The target is a GST C-terminal domain-containing protein from Oscillatoriales, possibly a single domain of it. Its site is a mostly helical surface where hydrophobic side chains lie among glutamates, glutamines and lysines.

Target sequence: MISFYQRLQKIKEKPGLYIGYPSVSDLFIFLCGYRRACQDMGLTLSDEELQFHEFQPWLQKRFRLSTSASWAKIILLYSSDENHAFQMFFELLEEFLKSRSQIDKIGEKLEEKQIVQTSFS

Starting nanobody (VHH): QVQLQESGGGLVQAGGSLRLSCAGSGRTSYLSEMAWFRQAPGKEREFVSSINLANGVTVYRDSVKGRFTIARDNAANAVYLQMNSLKPEDTAVYYCAAKSFSSTYPYWGQGTQVTVSS

A model of the two together, with the target as the first chain:
Amino acid sequence: MISFYQRLQKIKEKPGLYIGYPSVSDLFIFLCGYRRACQDMGLTLSDEELQFHEFQPWLQKRFRLSTSASWAKIILLYSSDENHAFQMFFELLEEFLKSRSQIDKIGEKLEEKQIVQTSFS
Amino acid sequence: QVQLQESGGGLVQAGGSLRLSCAGSGRTSYLSEMAWFRQAPGKEREFVSSINLANGVTVYRDSVKGRFTIARDNAANAVYLQMNSLKPEDTAVYYCAAKSFSSTYPYWGQGTQVTVSS
């Protein structure tokens, strides 16, 4: 079975095969359906899927937004059309993945501070 | 995340050959492309060759076509650059680069020196 990010690579390479058209909205719906099916079958999320859950709040922070709009709607807002937004999703996904190494280092330090603060408050 | 390490550089006479290797470590399973760039002293970094890791399609800079060959080794998660008929103008630091999803290359090695003496 291929990994979550390997599946995204296949969709990026041949979007017509997997989602019909290079559309960020269709990609979002596809991924929501995939996640829902896994939940209904009682499957546990992979480490890649758990990491990808952080994409939404990361994107909101990156664009300094407090909205509850999905990452697909956010990207589409800053794009000329669904196809451009589909391409932008993958640019932003790469940026997100690169930041995980930085966030892992910062997160380790923040977890230590938060544990200490929680213990005293 | 993704770490790239070049090897195989060195000193060679004009007309000679070298093989460069680029080994990837970390989260390499969803890389889409790997590429070689080079930079001579005082010049801009320039594209040399690339390979699409899904379909094997290769691209070459015009000045190296027929002399250089990029190939992958799926078993070793490595990419090679076979350099034949080397010329003094091929002297440069050669960099391995990779990308997963972006249109540009966010991951770079430290480079390996290739020196071609006349």
């Amino acid at each position: 079975m291929i990994s979550f990010y390997q599946r995204l690579q296949k969709i990026k390479e041949k979007p017509g095969l997997y989602i019909g058209y290079p559309s960020v909205s269709d990609l979002f719906i596809f991924l929501c359906g995939y996640r829902r099916a896994c939940q209904d079958m009682g499957l546990t999320l992979s480490d890649e899927e758990l990491q990808f859950h952080e994409f939404q709040p990361w994107l909101q922070k990156r664009f300094r937004l407090s909205t509850s709009a999905s990452w697909a709607k956010i990207i589409l807002l800053y794009s000329s059309d669904e196809n451009h937004a589909f391409q932008m999703f993958f640019e932003l996904l790469e940026e997100f993945l690169k930041s995980r190494s930085q966030i892992d280092k910062i997160g380790e330090k923040l977890e230590e501070k938060q544990i200490v603060q929680t213990s005293f408050s | 995340q993704v770490q790239l390490q070049e090897s195989g550089g060195g000193l060679v006479q004009a007309g000679g050959s070298l093989r460069l290797s680029c080994a990837g470590s970390g989260r390499t399973s969803y890389l889409s492309e790997m590429a070689w760039f080079r930079q001579a002293p005082g010049k801009e970094r320039e594209f040399v060759s690339s390979i699409n890791l899904a379909n094997g399609v290769t691209v070459y800079r015009d000045s190296v076509k027929g002399r250089f060959t990029i190939a992958r080794d799926n078993a070793a998660n490595a990419v090679y650059l076979q350099m034949n008929s080397l010329k003094p103008e091929d002297t440069a630091v050669y960099y391995c680069a990779a990308k997963s999803f972006s249109s540009t290359y966010p991951y770079w090695g430290q480079g390996t020196q290739v020196t071609v003496s006349s």

Residues are numbered sequentially along each chain, not by an antibody scheme. All structures and binding outcomes are computational estimates, and none has been measured.

At the start, the binder's CDR3 places Phe101 against target Tyr5, Leu8, Gln9, Phe90, Leu93, Glu94 and Leu97, while neighbouring loop residues hydrogen-bond to target Gln9, Glu91, Glu94 and Lys98. From CDR1, Tyr30 rests against target Tyr5, Gln6 and Leu97. Each variant is made from, and compared with, the best design so far, called the parent sequence.

## Variant 1

Asparagine in place of Ser29, valine in place of Tyr30, tyrosine in place of Ser102 and arginine in place of Ser103 are predicted to weaken binding greatly. No reliable complex emerges. Losing the CDR3 hydroxyls that bond to target Glu94 and Glu91 may contribute, although the CDR1 swaps could matter too.

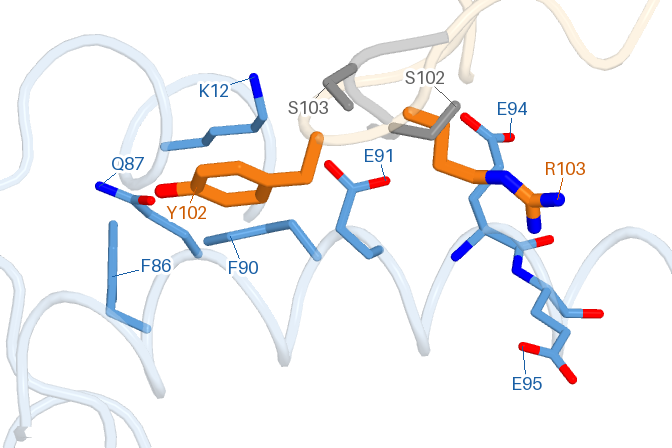
Tyr102 and Arg103 (orange) replace serines (gray), overlaid on the parent pose near target Glu91 and Glu94 (blue). Only one of the repeated predictions is pictured each time, with dashes for its possible hydrogen bonds; the text counts only contacts that most of the models share.

## Variant 2

With tyrosine in place of Phe101 and tryptophan in place of Tyr107, the design is far inferior by the score. Its placement is uncertain, but the first swap would bring a hydroxyl into largely hydrophobic surroundings, and the second removes the hydroxyl that bonds to target Glu94.

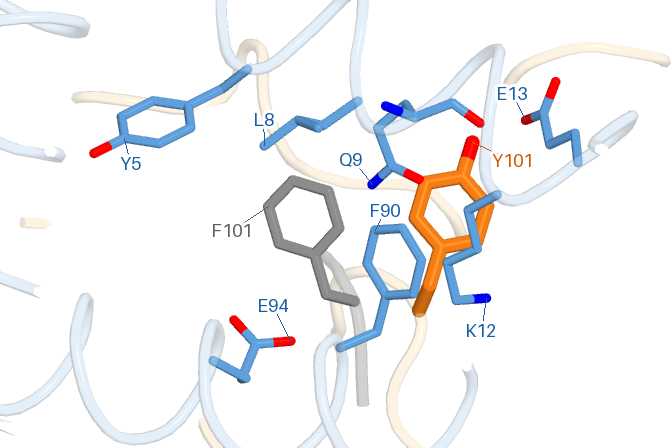
Tyrosine in place of Phe101, overlaid on the parent pose near target Tyr5, Leu8 and Phe90.

## Variant 3

Glycine in place of Ser100 makes the nanobody more likely to bind, by the model. This CDR3 position bonds to target Gln9 and Glu94 through its backbone, so glycine keeps both links and may let the loop settle more easily. Binder Ser29 trades a bond to target Gln6 for one to Glu48, binder Tyr30 leaves Gln6, and binder Tyr107 reaches target Lys98. Gly100 is carried forward.

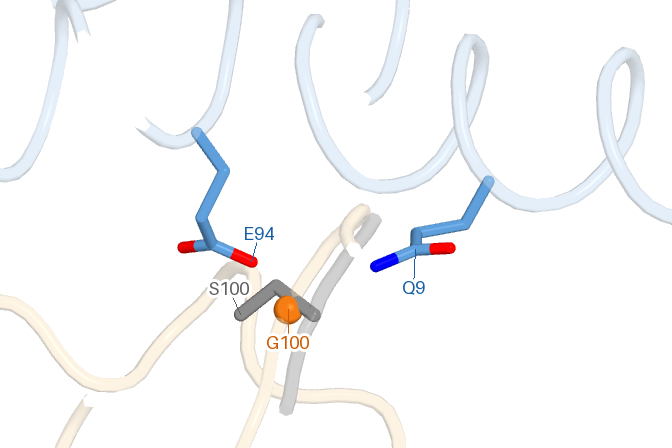
Glycine in place of Ser100, with target Gln9 and Glu94.

## Variant 4

This variant has serine in place of Asn55, threonine in place of Val57, proline in place of Ser103 and asparagine in place of Pro106, and is much inferior by the score. The CDR2 positions, 55 and 57, have no lasting contact before or after. Pro103, lacking both a hydroxyl and a backbone NH, loses the bonds to target Glu91, while Asn106 only grazes target Glu94 and Lys98. The CDR3 swaps therefore seem the likelier cause.

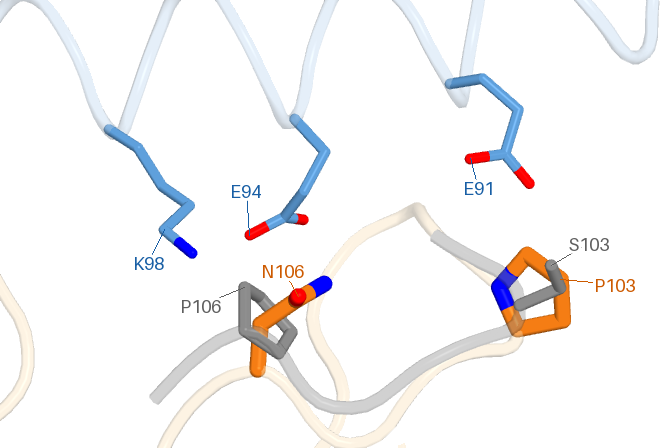
Asparagine in place of Pro106 and proline in place of Ser103, with target Glu91, Glu94 and Lys98.

## Variant 5

Leucine in place of Arg27, isoleucine in place of Tyr30, serine in place of Asn55 and alanine in place of Pro106 are predicted to strengthen binding. In CDR1, arginine only skims target Asp47, Glu48 and Gln51, whereas leucine lies against Tyr5 and Glu48. Ile30 preserves the contacts with target Tyr5, Gln9 and Leu97. Ser55 has no regular partner, and Ala106 loosens contact with target Glu94 and Lys98. Extra hydrophobic cover over Tyr5 may explain the gain, though no swap is isolated. All four join the parent sequence.

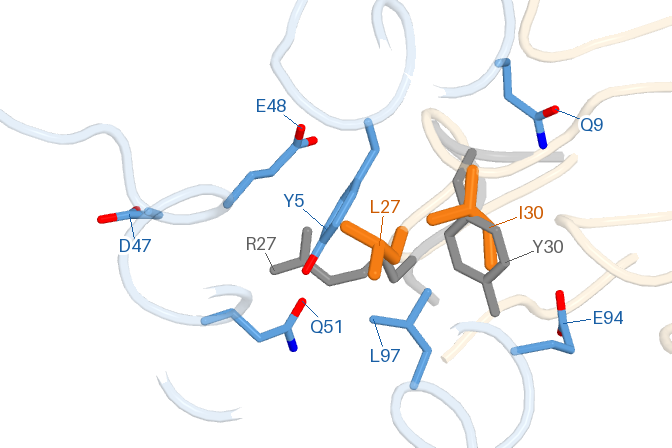
Isoleucine in place of Tyr30 and leucine in place of Arg27, with target Tyr5, Glu48 and Leu97.

## Variant 6

Given arginine in place of Ser32 and tyrosine in place of Phe101, the nanobody is far less likely to bind, by the model. No dependable pose is found. The added hydroxyl may disturb the hydrophobic centre, or arginine may crowd the spot where Ser32 brushes target Gln9.

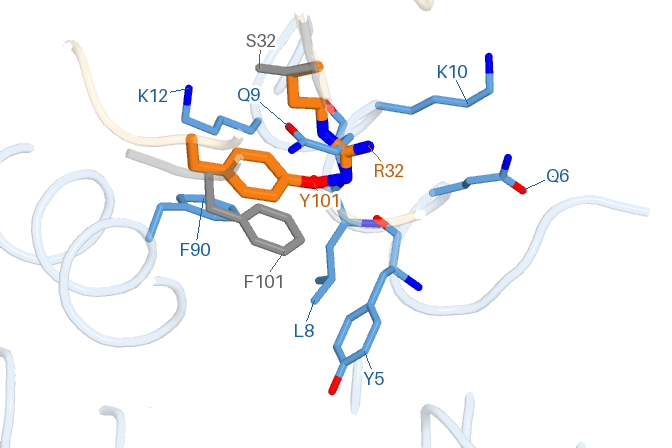
Tyrosine in place of Phe101 and arginine in place of Ser32, overlaid on the parent pose near target Tyr5, Gln9 and Phe90.

## Variant 7

Tyrosine in place of Ser103 is inferior by the score. The ring meets target Lys12, Gln87 and Glu91, and the backbone bond to Glu91 survives, but serine's side-chain bond is lost. A short hydrogen-bond donor apparently serves this carboxylate better than broader contact does.

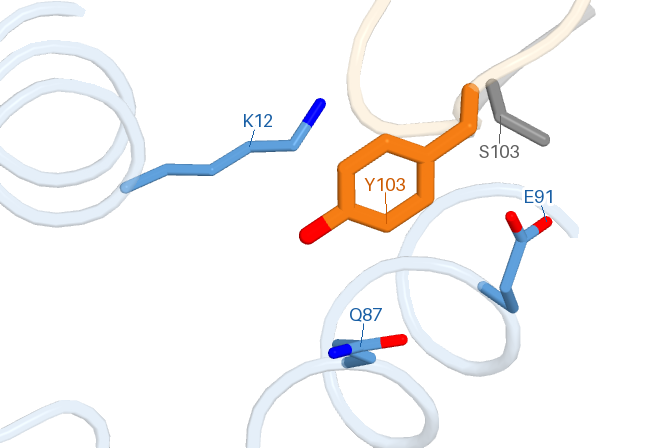
Tyrosine in place of Ser103, with target Lys12, Gln87 and Glu91.

## Variant 8

Lysines in place of Asn52 and Val57 are predicted to strengthen binding. The contacts do not explain this: Asn52 only brushes target Glu13, and neither CDR2 lysine has a persistent partner. Longer-range attraction to the site's glutamates is one possibility. Both swaps are kept.

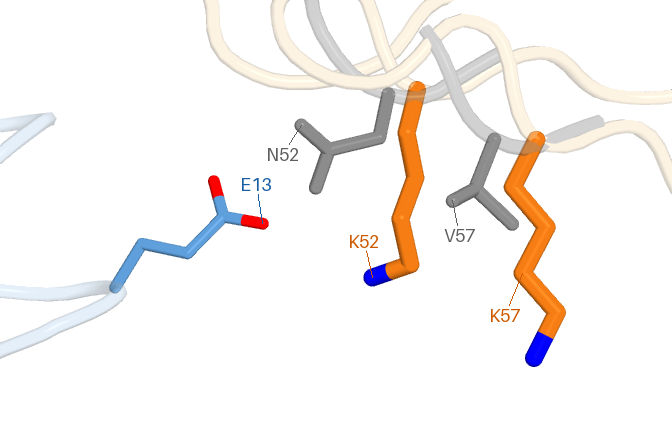
Lysines in place of Asn52 and Val57, with target Glu13.

## Variant 9

Isoleucine in place of Leu27, alanine in place of Ser29, threonine in place of Ser102 and lysine in place of Tyr107 give a far inferior design by the score. The new contacts cannot be assigned reliably. The hydroxyls bonding to target Glu48 and Glu94 are gone, and branching near the backbone may fit poorly at binder positions 27 and 102.

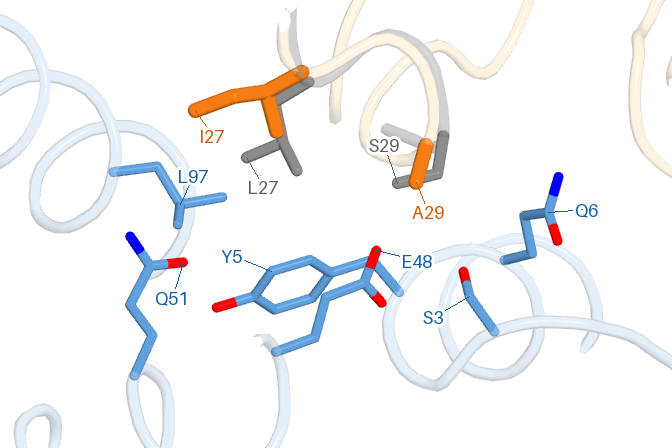
Alanine in place of Ser29 and isoleucine in place of Leu27, with target Tyr5, Gln6 and Glu48.

## Variant 10

With leucine in place of Ser29, asparagines in place of Ser32 and Phe101, and methionine in place of Ser102, binding is predicted to weaken sharply. The model finds no convincing arrangement. Small, polar asparagine probably cannot replace the ring against target Leu8, Phe90 and Leu93, though the other swaps may share responsibility.

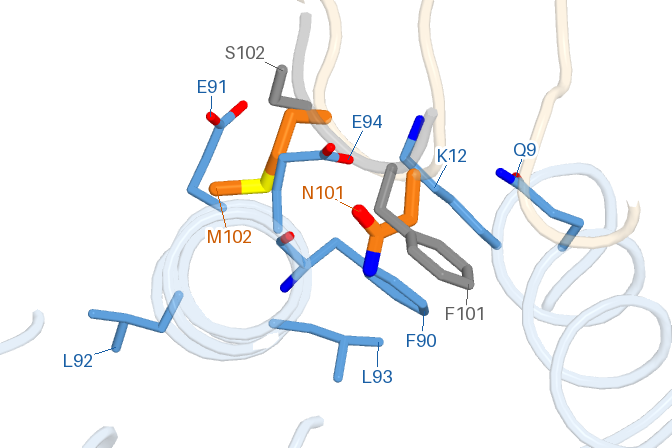
Asparagine in place of Phe101 and methionine in place of Ser102, overlaid on the parent pose near target Phe90, Leu93 and Glu94.

## Variant 11

Histidines in place of Ser29, Ser102 and Tyr107, with arginine in place of Ser103, leave the nanobody much less likely to bind, by the model. The original residues all hydrogen-bond to target Glu48, Glu91 or Glu94. The new pose is unresolved, but the result suggests that basic side chains cannot simply stand in for well-placed neutral ones.

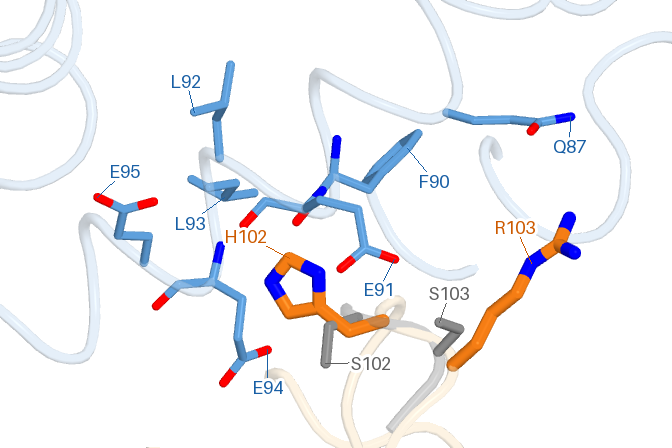
Histidine in place of Ser102 and arginine in place of Ser103, overlaid on the parent pose near target Glu91 and Glu94.

## Variant 12

Phenylalanine in place of Leu27, valine in place of Ile30 and arginines in place of Ser32 and Phe101 are together far inferior by the score. No trustworthy complex results. Every binder side chain covering target Tyr5 changes, and putting a charge where Phe101 meets the target's leucines is plausibly costly.

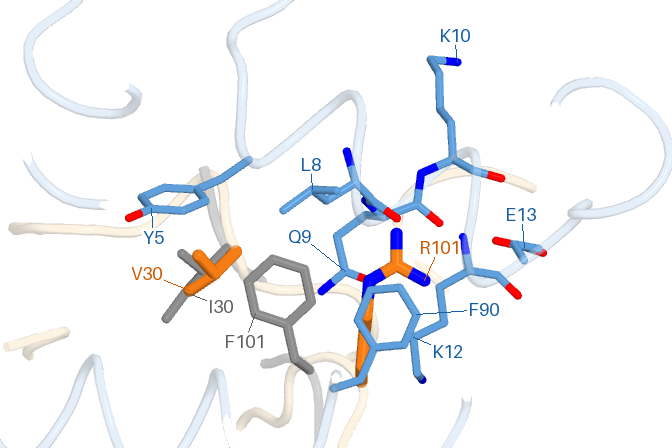
Arginine in place of Phe101 and valine in place of Ile30, overlaid on the parent pose near target Tyr5, Leu8 and Phe90.

## Variant 13

Threonine in place of Ser32 leaves predicted binding about the same. With an extra methyl group, this CDR1 residue sits against target Gln9 instead of grazing it. Neither that contact nor those gained elsewhere bring a clear benefit, and the parent sequence keeps serine.

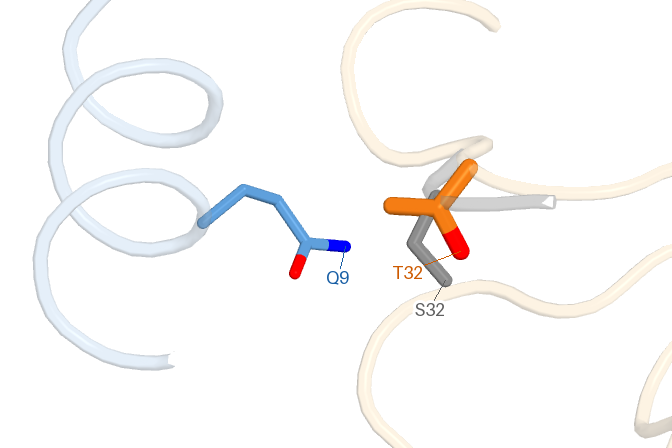
Threonine in place of Ser32, with target Gln9.

## Variant 14

Aspartate in place of Ser102 is predicted to weaken binding severely. Serine lies against target Glu91 and Glu94, with a backbone bond to the latter. The variant cannot be placed with confidence, but repulsion between aspartate and these glutamates is a likely cause.

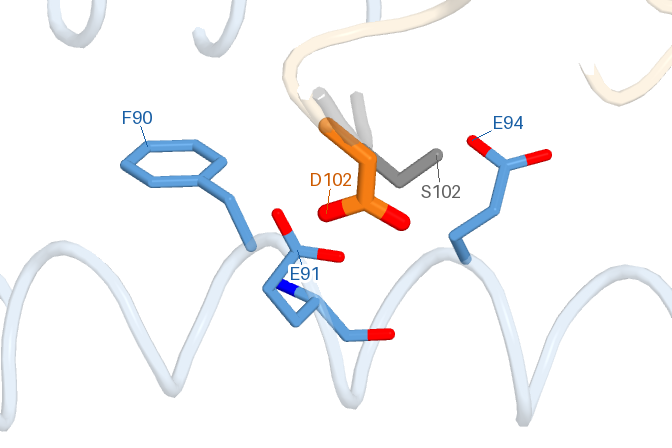
Aspartate in place of Ser102, overlaid on the parent pose near target Phe90, Glu91 and Glu94.

## Variant 15

A design with alanine in place of Ser29, tyrosines in place of Ile30 and Phe101, and aspartate in place of Ser103 is far less likely to bind, by the model. Tyr30 keeps isoleucine's contacts. Tyr101 retains most of the packing and bonds to the backbone of target Tyr5, so it can fit here. Ala29, however, loses the bond to target Glu48, and Asp103 loses those to Glu91, perhaps through charge repulsion. These losses may account for much of the decline.

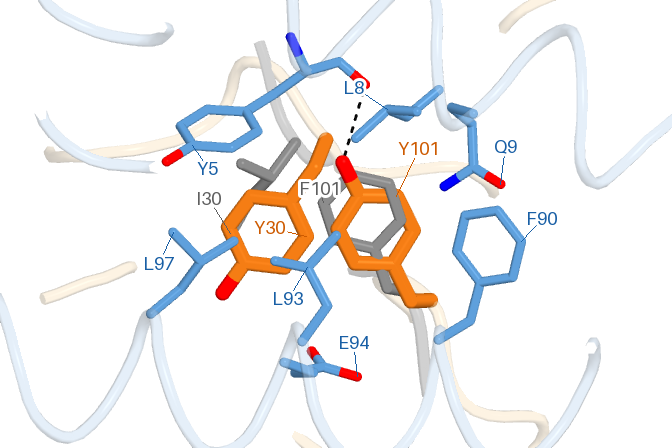
Tyrosines in place of Phe101 and Ile30, with target Tyr5, Gln9, Phe90 and Leu97.

## Variant 16

Arginine in place of Leu27, tyrosine in place of Ile30, leucine in place of Gly56 and serine in place of Gly100 prove much inferior by the score. Leu56 makes no sustained contact, and the other swaps restore starting residues. Arg27 only skims target Tyr5 and Glu48, and binder Ser29 loses its bond to Glu48. New bonds, including one from Ser100 to target Glu94, apparently do not compensate.

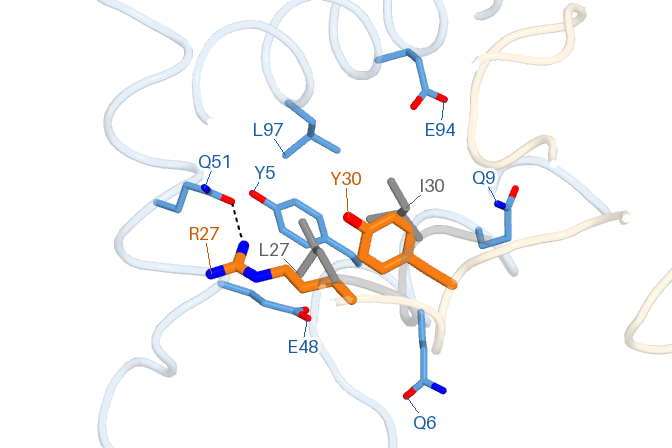
Tyrosine in place of Ile30 and arginine in place of Leu27, with target Tyr5, Gln6 and Glu48.

## Variant 17

Glutamine in place of Ser29, tryptophan in place of Ser102, glycine in place of Ser103 and phenylalanine in place of Tyr107 are predicted to weaken binding greatly. The binder's position is uncertain. The swaps remove hydroxyls that bond to target Glu48, Glu91 and Glu94, and tryptophan may be too bulky beside the last two.

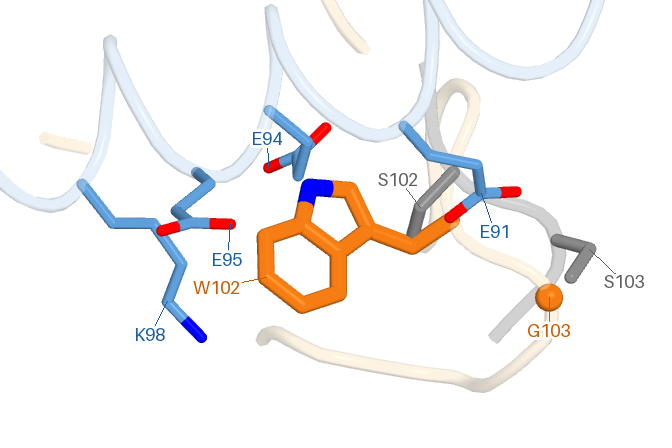
Tryptophan in place of Ser102 and glycine in place of Ser103, overlaid on the parent pose near target Glu91 and Glu94.

## Variant 18

With leucine in place of Ala106 and proline in place of Tyr107, the nanobody is less likely to bind, by the model. Both CDR3 positions lose contact with target Glu94, including tyrosine's hydrogen bond. Binder Ile30 also leaves target Leu97, and binder Ser103 loses its side-chain bond to target Glu91. New bonds from binder Ser55 and Ser102 to target Glu13 and Glu94, respectively, seem insufficient to offset this.

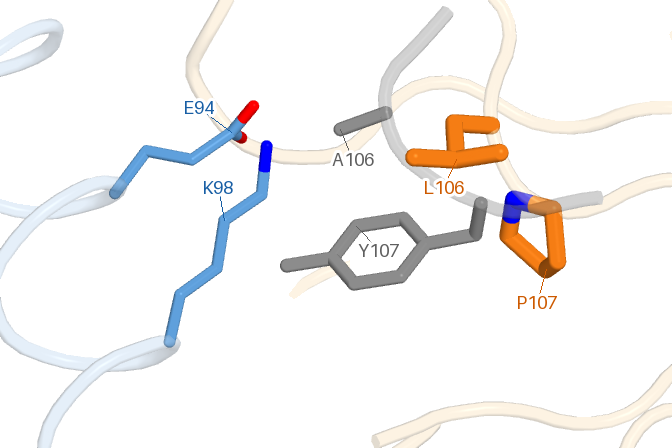
Leucine in place of Ala106 and proline in place of Tyr107, with target Glu94 and Lys98.

## The final design and its interface

Variant 8 is the best design, far superior to the start by the score. It carries Leu27, Ile30, Lys52, Ser55, Lys57, Gly100 and Ala106.

Final sequence: QVQLQESGGGLVQAGGSLRLSCAGSGLTSILSEMAWFRQAPGKEREFVSSIKLASGKTVYRDSVKGRFTIARDNAANAVYLQMNSLKPEDTAVYYCAAKGFSSTYAYWGQGTQVTVSS

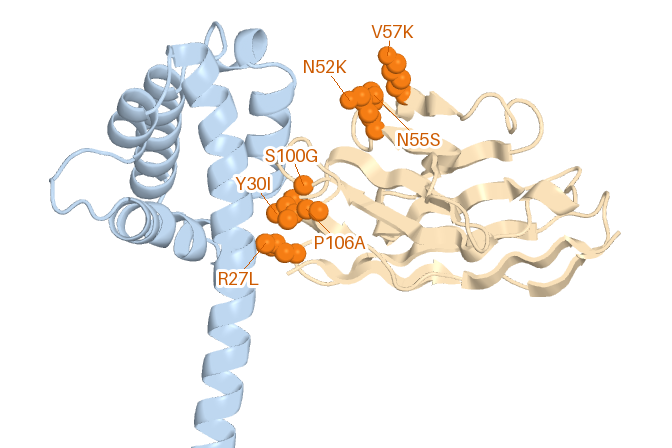
The final complex, with the target pale blue, the binder pale orange and side chains that differ from the start as orange spheres.

The predictions favor a hydrophobic centre bordered by neutral hydrogen-bond donors. Binder Phe101 supplies an aromatic ring against target Tyr5, Leu8, Phe90, Leu93 and Leu97, while aliphatic Leu27 and Ile30 in CDR1 extend the cover over Tyr5. Around them, the hydroxyls of binder Ser29, Ser103 and Tyr107 engage target Glu48, Glu91 and Glu94, respectively. The model also prefers glycine at binder position 100 and a small, uncharged serine at 102. The CDR2 lysines are favored as a pair, despite making no lasting contact.

The clearest things to avoid in the binder, each tested alone, are aspartate at 102 and tyrosine at 103. Every variant replacing Ser29, Phe101 or Tyr107 is also predicted to weaken binding, although always alongside other swaps, so the individual importance of these residues remains an inference.